# Nanobody substitutions against an HTH LytTR-type domain-containing protein

The binder covers a set of strands on an HTH LytTR-type domain-containing protein, along with their loops and one side of a helix. This surface mixes hydrophobic side chains with polar and charged ones.

Target sequence: MESINLENNLKLSFEKLPHTIRLIISKTDEEWVCKKETLKKLFEFVNIDQAHVFRGRLQLIKIDDRITIQIKNENISTISAKTFKEVLNKLK

Starting nanobody: QWQLVESGGGLVQAGGSLRLSCTASGFSFKMEIVAWYRQTAGNEREWVAFINGYGSPLYAKSVKGRFTISRDNAKNTVYLQMNSLKPEDTAVYYCATTLEGGGYLSRFHWGQGTPVTVSS

Structure prediction before any mutation:
């Protein structure tokens, strides 16, 4: 399971499933929210200059070279699109 | 058909203020995520600010504390209040939005831009 450390003891984790990737936001190893998506669609998201995936409690918004992570109505953290893409490449 | 229209640009002296508007007009469409970008000649567009559907904003470091993004959902409009303007804020400002009800992957739709000139 790949992960990216975020601010405020938050972590974005990527769990590989047979046909999807489960993206998990956790704080101090307690899962707060997750969403599933195919690896193909995650690669589409990261390669578009401005894009938005997920609509519910977890949202990812890509703006140029950065991905903003939102939970409900709050901006939680940002990560570089490069870092996100490097993790996706490990999950191929 | 819907359209996204920016307005409020113009010429202003350094230290001054401008308020930009971004309105989506068209039957049954609501803006969801709205971002402001700006572009100077010969350069790539630079992100400025965005606001999500719940009104939560985020700002680029270069404008934080000087610019305020807000939304009026009844008017399907997003505003960018630009205070303490500097000559380096001179650019064409673009509004971009996702639309409510989009699929799993929502692409941004762009307006045509509104020019802002800040003189010394």
């Amino acid at each position: 399971m790949e992960s990216i450390n975020l601010e405020n003891n938050l972590k974005l984790s990527f769990e590989k499933l047979p046909h999807t990737i489960r993206l998990i936001i956790s704080k101090t190893d307690e899962e707060w929210v997750c969403k599933k998506e195919t690896l193909k669609k995650l690669f589409e998201f990261v390669n578009i200059d401005q894009a938005h995936v997920f609509r519910g409690r977890l949202q990812l918004i890509k703006i140029d070279d950065r991905i903003t992570i939102q939970i409900k109505n709050e901006n939680i953290s940002t990560i570089s699109a490069k870092t996100f893409k490097e993790v996706l490449n490990k999950l191929k | 058909q819907w359209q996204l229209v920016e307005s409020g640009g113009g010429l202003v002296q350094a230290g001054g203020s401008l308020r930009l508007s971004c309105t989506a007009s068209g039957f049954s469409f609501k803006m969801e995520i709205v971002a402001w970008y700006r572009q100077t000649a010969g350069n790539e567009r630079e992100w400025v600010a965005f606001i999500n559907g719940y009104g939560s904003p985020l700002y680029a470091k270069s404008v934080k504390g000087r610019f305020t993004i807000s939304r009026d959902n009844a008017k399907n409009t997003v505003y960018l209040q630009m205070n303490s303007l500097k000559p380096e804020d001179t650019a064409v400002y673009y509004c971009a939005t996702t639309l409510e009800g989009g699929g799993y992957l929502s692409r941004f739709h762009w307006g045509q831009g509104t020019p802002v000139t800040v003189s010394s």

All structures and outcomes here are computed predictions, and none was measured in a lab. Numbering runs sequentially along each chain, with no antibody scheme. Each trial modifies the working design, the best so far, and is compared with it.

1. S106V replaces a CDR3 serine that hydrogen-bonds to target R55 and pairs backbone to backbone with target H52. The variant is predicted to bind more weakly and is dropped. It has no reliable pose, but losing the hydroxyl available to R55 is a plausible cause.

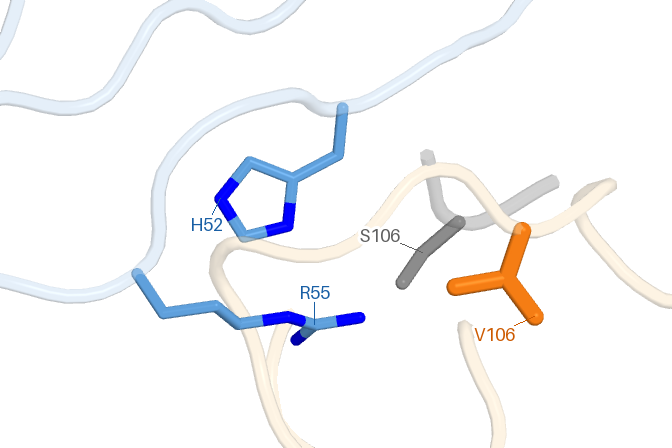
S106V laid onto the earlier design's pose, with the old side chain gray, the new one orange and target H52 and R55 blue. Only one of the repeated predictions is pictured each time, with dashes for its possible hydrogen bonds; the description keeps to bonds found in a majority of the models.

2. F50W enlarges a CDR2 ring that rests on target I61, I63 and T68. Weaker binding is predicted, so F50 stays. The complex cannot be modelled confidently; tryptophan may be too bulky for this patch.

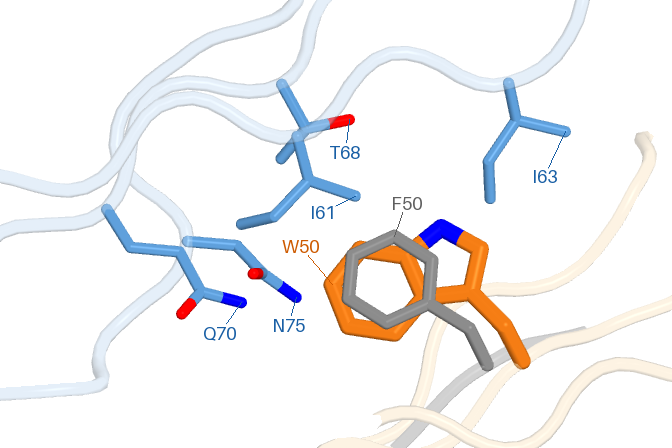
F50W with target I61, I63 and T68.

3. I33L reshapes a CDR1 side chain lying against target H52 and I61. Predicted binding is about the same, and I33 remains. Leucine reaches only I61, suggesting that the contact with H52 is dispensable here.

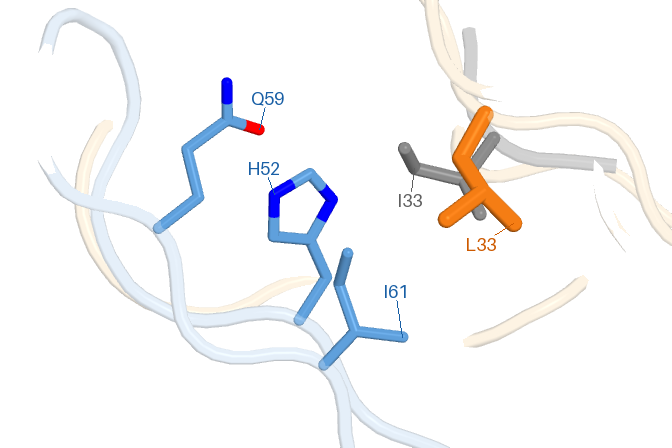
I33L beside target H52, Q59 and I61.

4. L58E/E100D/Y104W spans CDR2 and CDR3. L58 touches target T68 and N75, E100 has no lasting contact, and Y104 lies on target E37 and K41. This combination is predicted to bind far more tightly and becomes the working design. W104 keeps the tyrosine's partners, adds target F45, V53 and F54, and forms a backbone hydrogen bond with F54. E58 hydrogen-bonds to target N75, while D100 grazes target R55. The larger ring probably helps by bridging hydrophobic residues of helix and strand, though its contribution is not isolated.

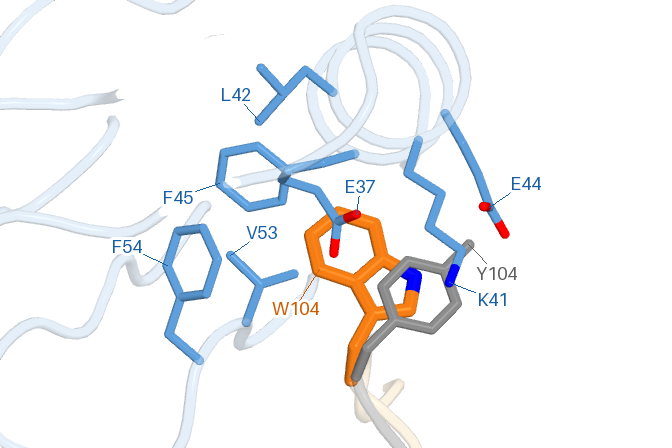
Y104W among target E37, K41, F45, V53 and F54.

5. E32W/F50W/E58W replaces E32, salt-bridged to target R55; F50, on target I61, I63 and T68; and E58, hydrogen-bonded to target N75. The result is predicted to bind far more weakly and is discarded. No dependable pose emerges. Lost polar bonds and added bulk could both contribute, and F50W was already unfavorable alone.

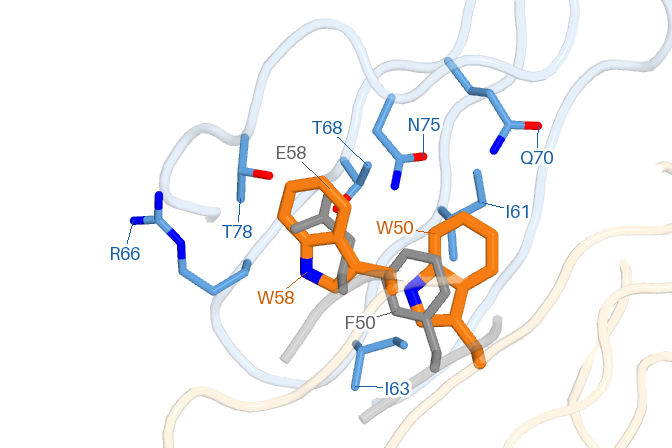
F50W and E58W near target I63, R66, T68 and N75.

6. G101E alters a CDR3 glycine with no stable target contact. The variant is predicted to bind more tightly, so E101 is carried forward. It also lacks a steady partner, but binder D100 now rests against target R55, and binder W104 gains a hydrogen bond to target E44 while losing its backbone bond to target F54. The benefit may be indirect, perhaps through a less flexible loop.

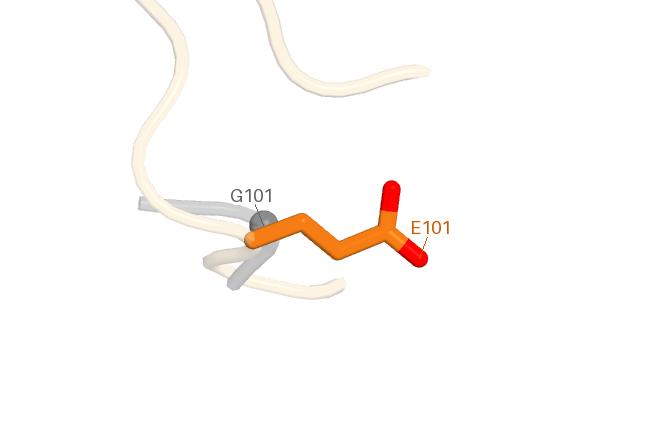
G101E, with no target residue near enough to draw.

7. I33V shortens the isoleucine touching target H52 and I61. It is predicted to bind about as tightly and is not adopted. Like leucine, valine keeps only I61, so several aliphatic side chains appear adequate.

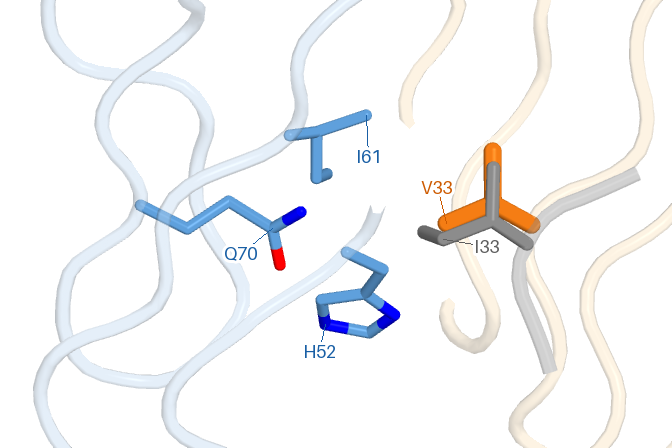
I33V with target H52, I61 and Q70.

8. F108Y adds a hydroxyl to a CDR3 ring seated against target Q50, A51 and I63. This design is predicted to bind far more weakly, and F108 stays. Tyrosine loses I63, and binder Y37 loses a hydrogen bond to target D64. The hydroxyl may fit poorly in this partly hydrophobic spot, shifting the ring and disturbing its neighbors.

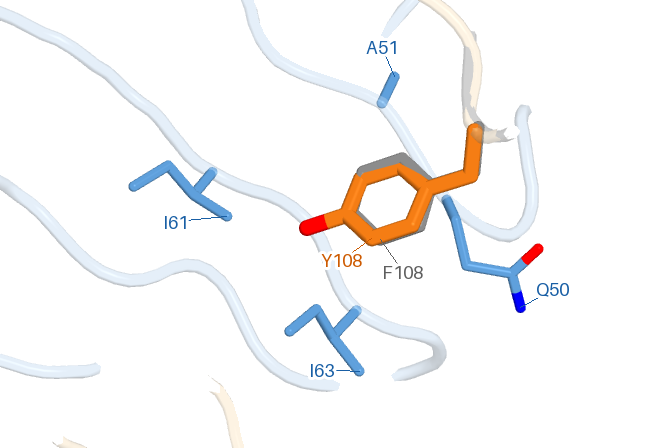
F108Y beside target Q50, A51, I61 and I63.

9. D100N removes the charge from a residue resting against target R55. Predicted binding is essentially unchanged, leaving D100 in place. Asparagine holds the same contact, so the charge seems unnecessary. Binder W104 loses its hydrogen bond to target E44 at no evident cost.

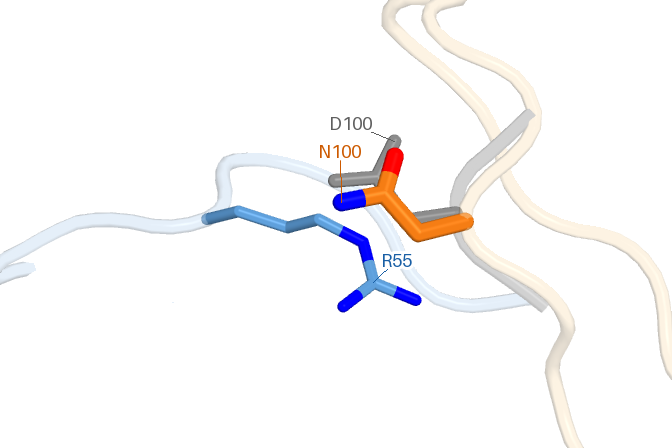
D100N next to target R55.

10. S56A replaces a CDR2 serine hydrogen-bonded to the backbone of target N73. The two designs are predicted to bind similarly, and S56 is retained. Alanine only brushes target N73 and N75, but binder N52 gains a hydrogen bond to N75, which may compensate.

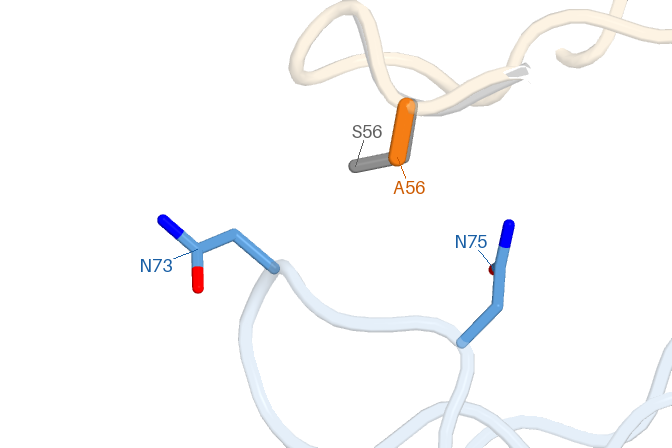
S56A with target N73 and N75.

11. E58L/D100P/W104Y restores two starting residues and puts proline in CDR3. Beforehand, E58 bonds to target N75, D100 touches target R55, and W104 contacts target E37, K41, E44, F45 and V53. Much weaker binding is predicted, and the set is dropped. With no trustworthy pose, the cause is uncertain: the smaller ring, the lost glutamate and proline's backbone constraint are all candidates.

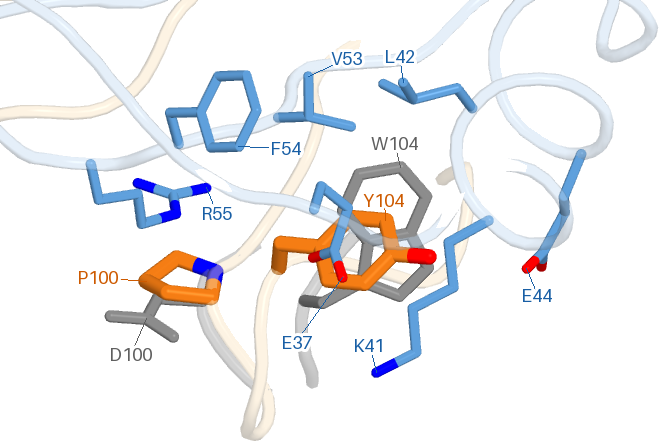
W104Y and D100P laid onto the earlier design's pose, with target E37, K41, V53 and R55.

12. G102S/W104Y/S106T lies wholly in CDR3. G102 has no regular partner, W104 spans the target's helix and V53, and S106 bonds to target H52 and R55. The variant is predicted to bind far more weakly and is set aside. S102 gains no steady contact, Y104 merely grazes target K41, and T106 keeps R55 but loses the backbone pairing with H52. The loop seems to loosen on both helix and strand, though no single substitution can be blamed.

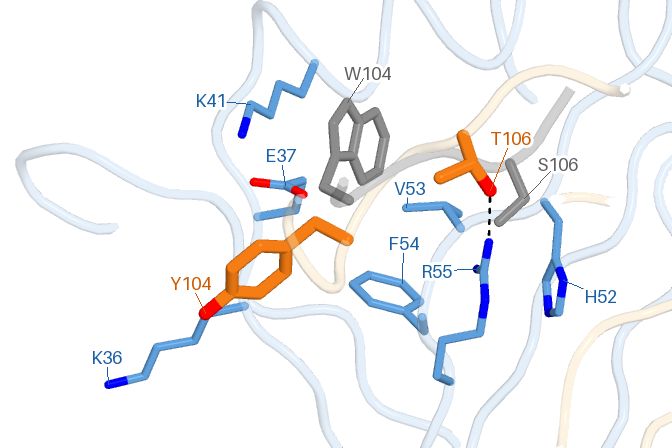
W104Y and S106T with target E37, K41, H52 and R55.

13. F50L/N52T/R107L changes F50, on target I63 and T68; N52, hydrogen-bonded to target Q70; and R107, against target I48. Predicted binding holds roughly level, and none is kept. L50 only skims I63, T52 lies against target N75, and L107 still meets I48. New contacts elsewhere, including a hydrogen bond from binder T98 to target H52, may offset the losses.

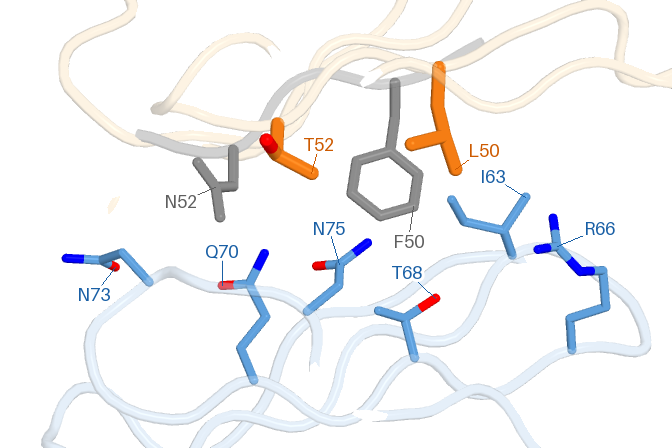
N52T and F50L near target I63, T68, Q70 and N75.

14. Y54G/S56A/S106V removes the hydroxyl-bearing Y54 and S56, both bonded to target N73, and S106, bonded to target H52 and R55. The combination is predicted to bind more weakly and is rejected. G54 and A56 scarcely reach N73, while V106 keeps the backbone pairing with H52 but loses R55. Earlier single substitutions point more to S106V than to S56A, though removing the tyrosine ring may also matter.

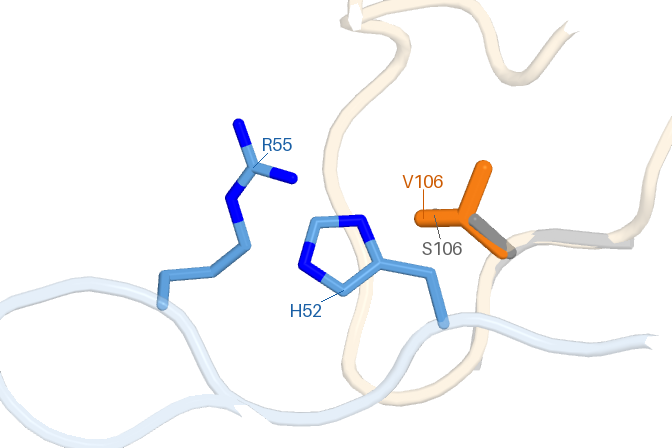
S106V beside target H52 and R55.

15. Y54L replaces the CDR2 tyrosine that leans on and hydrogen-bonds to target N73. The leucine variant is predicted to bind more tightly and becomes the working design. L54 sits against target N73 and E74, binder M31 reaches N73, and binder N52 bonds to target N75. A more compact side chain may let the binder settle better against this loop.

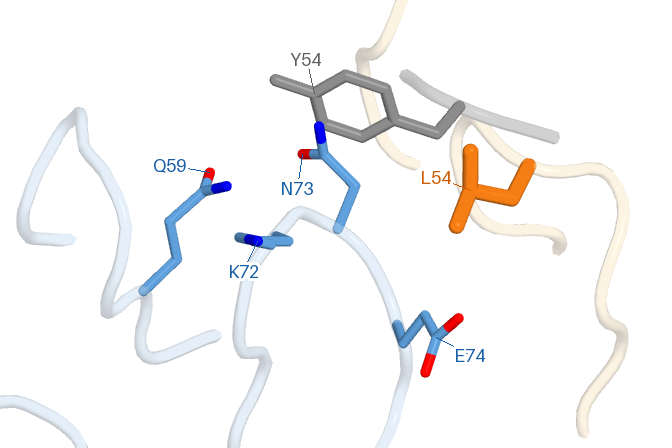
Y54L with target K72, N73 and E74.

16. S56A returns, with the serine now only brushing target N75. Predicted binding is again about the same, so serine stays. Alanine makes the same glancing contact, suggesting that the hydroxyl adds little.

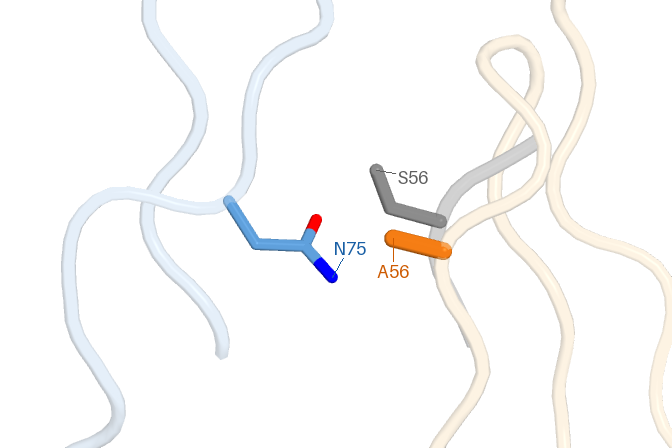
S56A next to target N75.

The best design, from trial 15, carries Y54L/L58E/E100D/G101E/Y104W. Its interface is modelled confidently, and it is predicted to bind far more tightly than the start.

Final sequence: QWQLVESGGGLVQAGGSLRLSCTASGFSFKMEIVAWYRQTAGNEREWVAFINGLGSPEYAKSVKGRFTISRDNAKNTVYLQMNSLKPEDTAVYYCATTLDEGGWLSRFHWGQGTPVTVSS

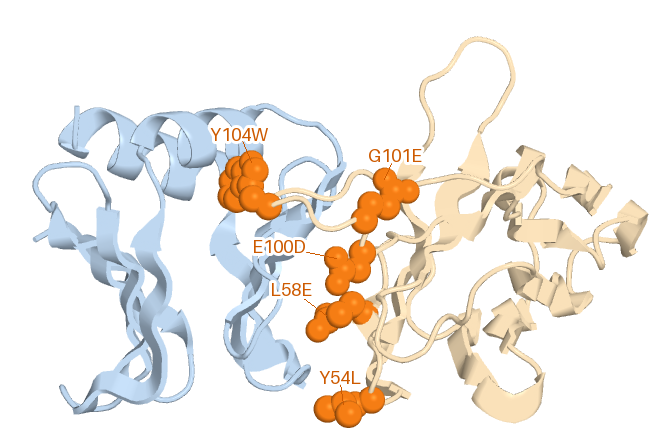
The whole final complex, with the target pale blue, the binder pale orange and side chains that differ from the start as orange spheres.

The predictions favor a CDR3 that holds both helix and strands. That means tryptophan at 104 against target E37, K41, F45 and V53, with binder L105 alongside; serine at 106, bonded to target H52 and R55; and phenylalanine at 108 against target Q50, A51, I61 and I63. Glutamate is preferred to glycine at 101, and in CDR2 leucine is preferred to tyrosine at 54. Binder E32 and E58 form salt bridges with target R55 and R66 respectively in the final model, though neither is tested alone.

Binder positions 33, 56 and 100 tolerate conservative changes. The predictions argue against S106V, F50W and especially F108Y, and against the combinations that return 104 to tyrosine or replace E32 and E58 with tryptophan.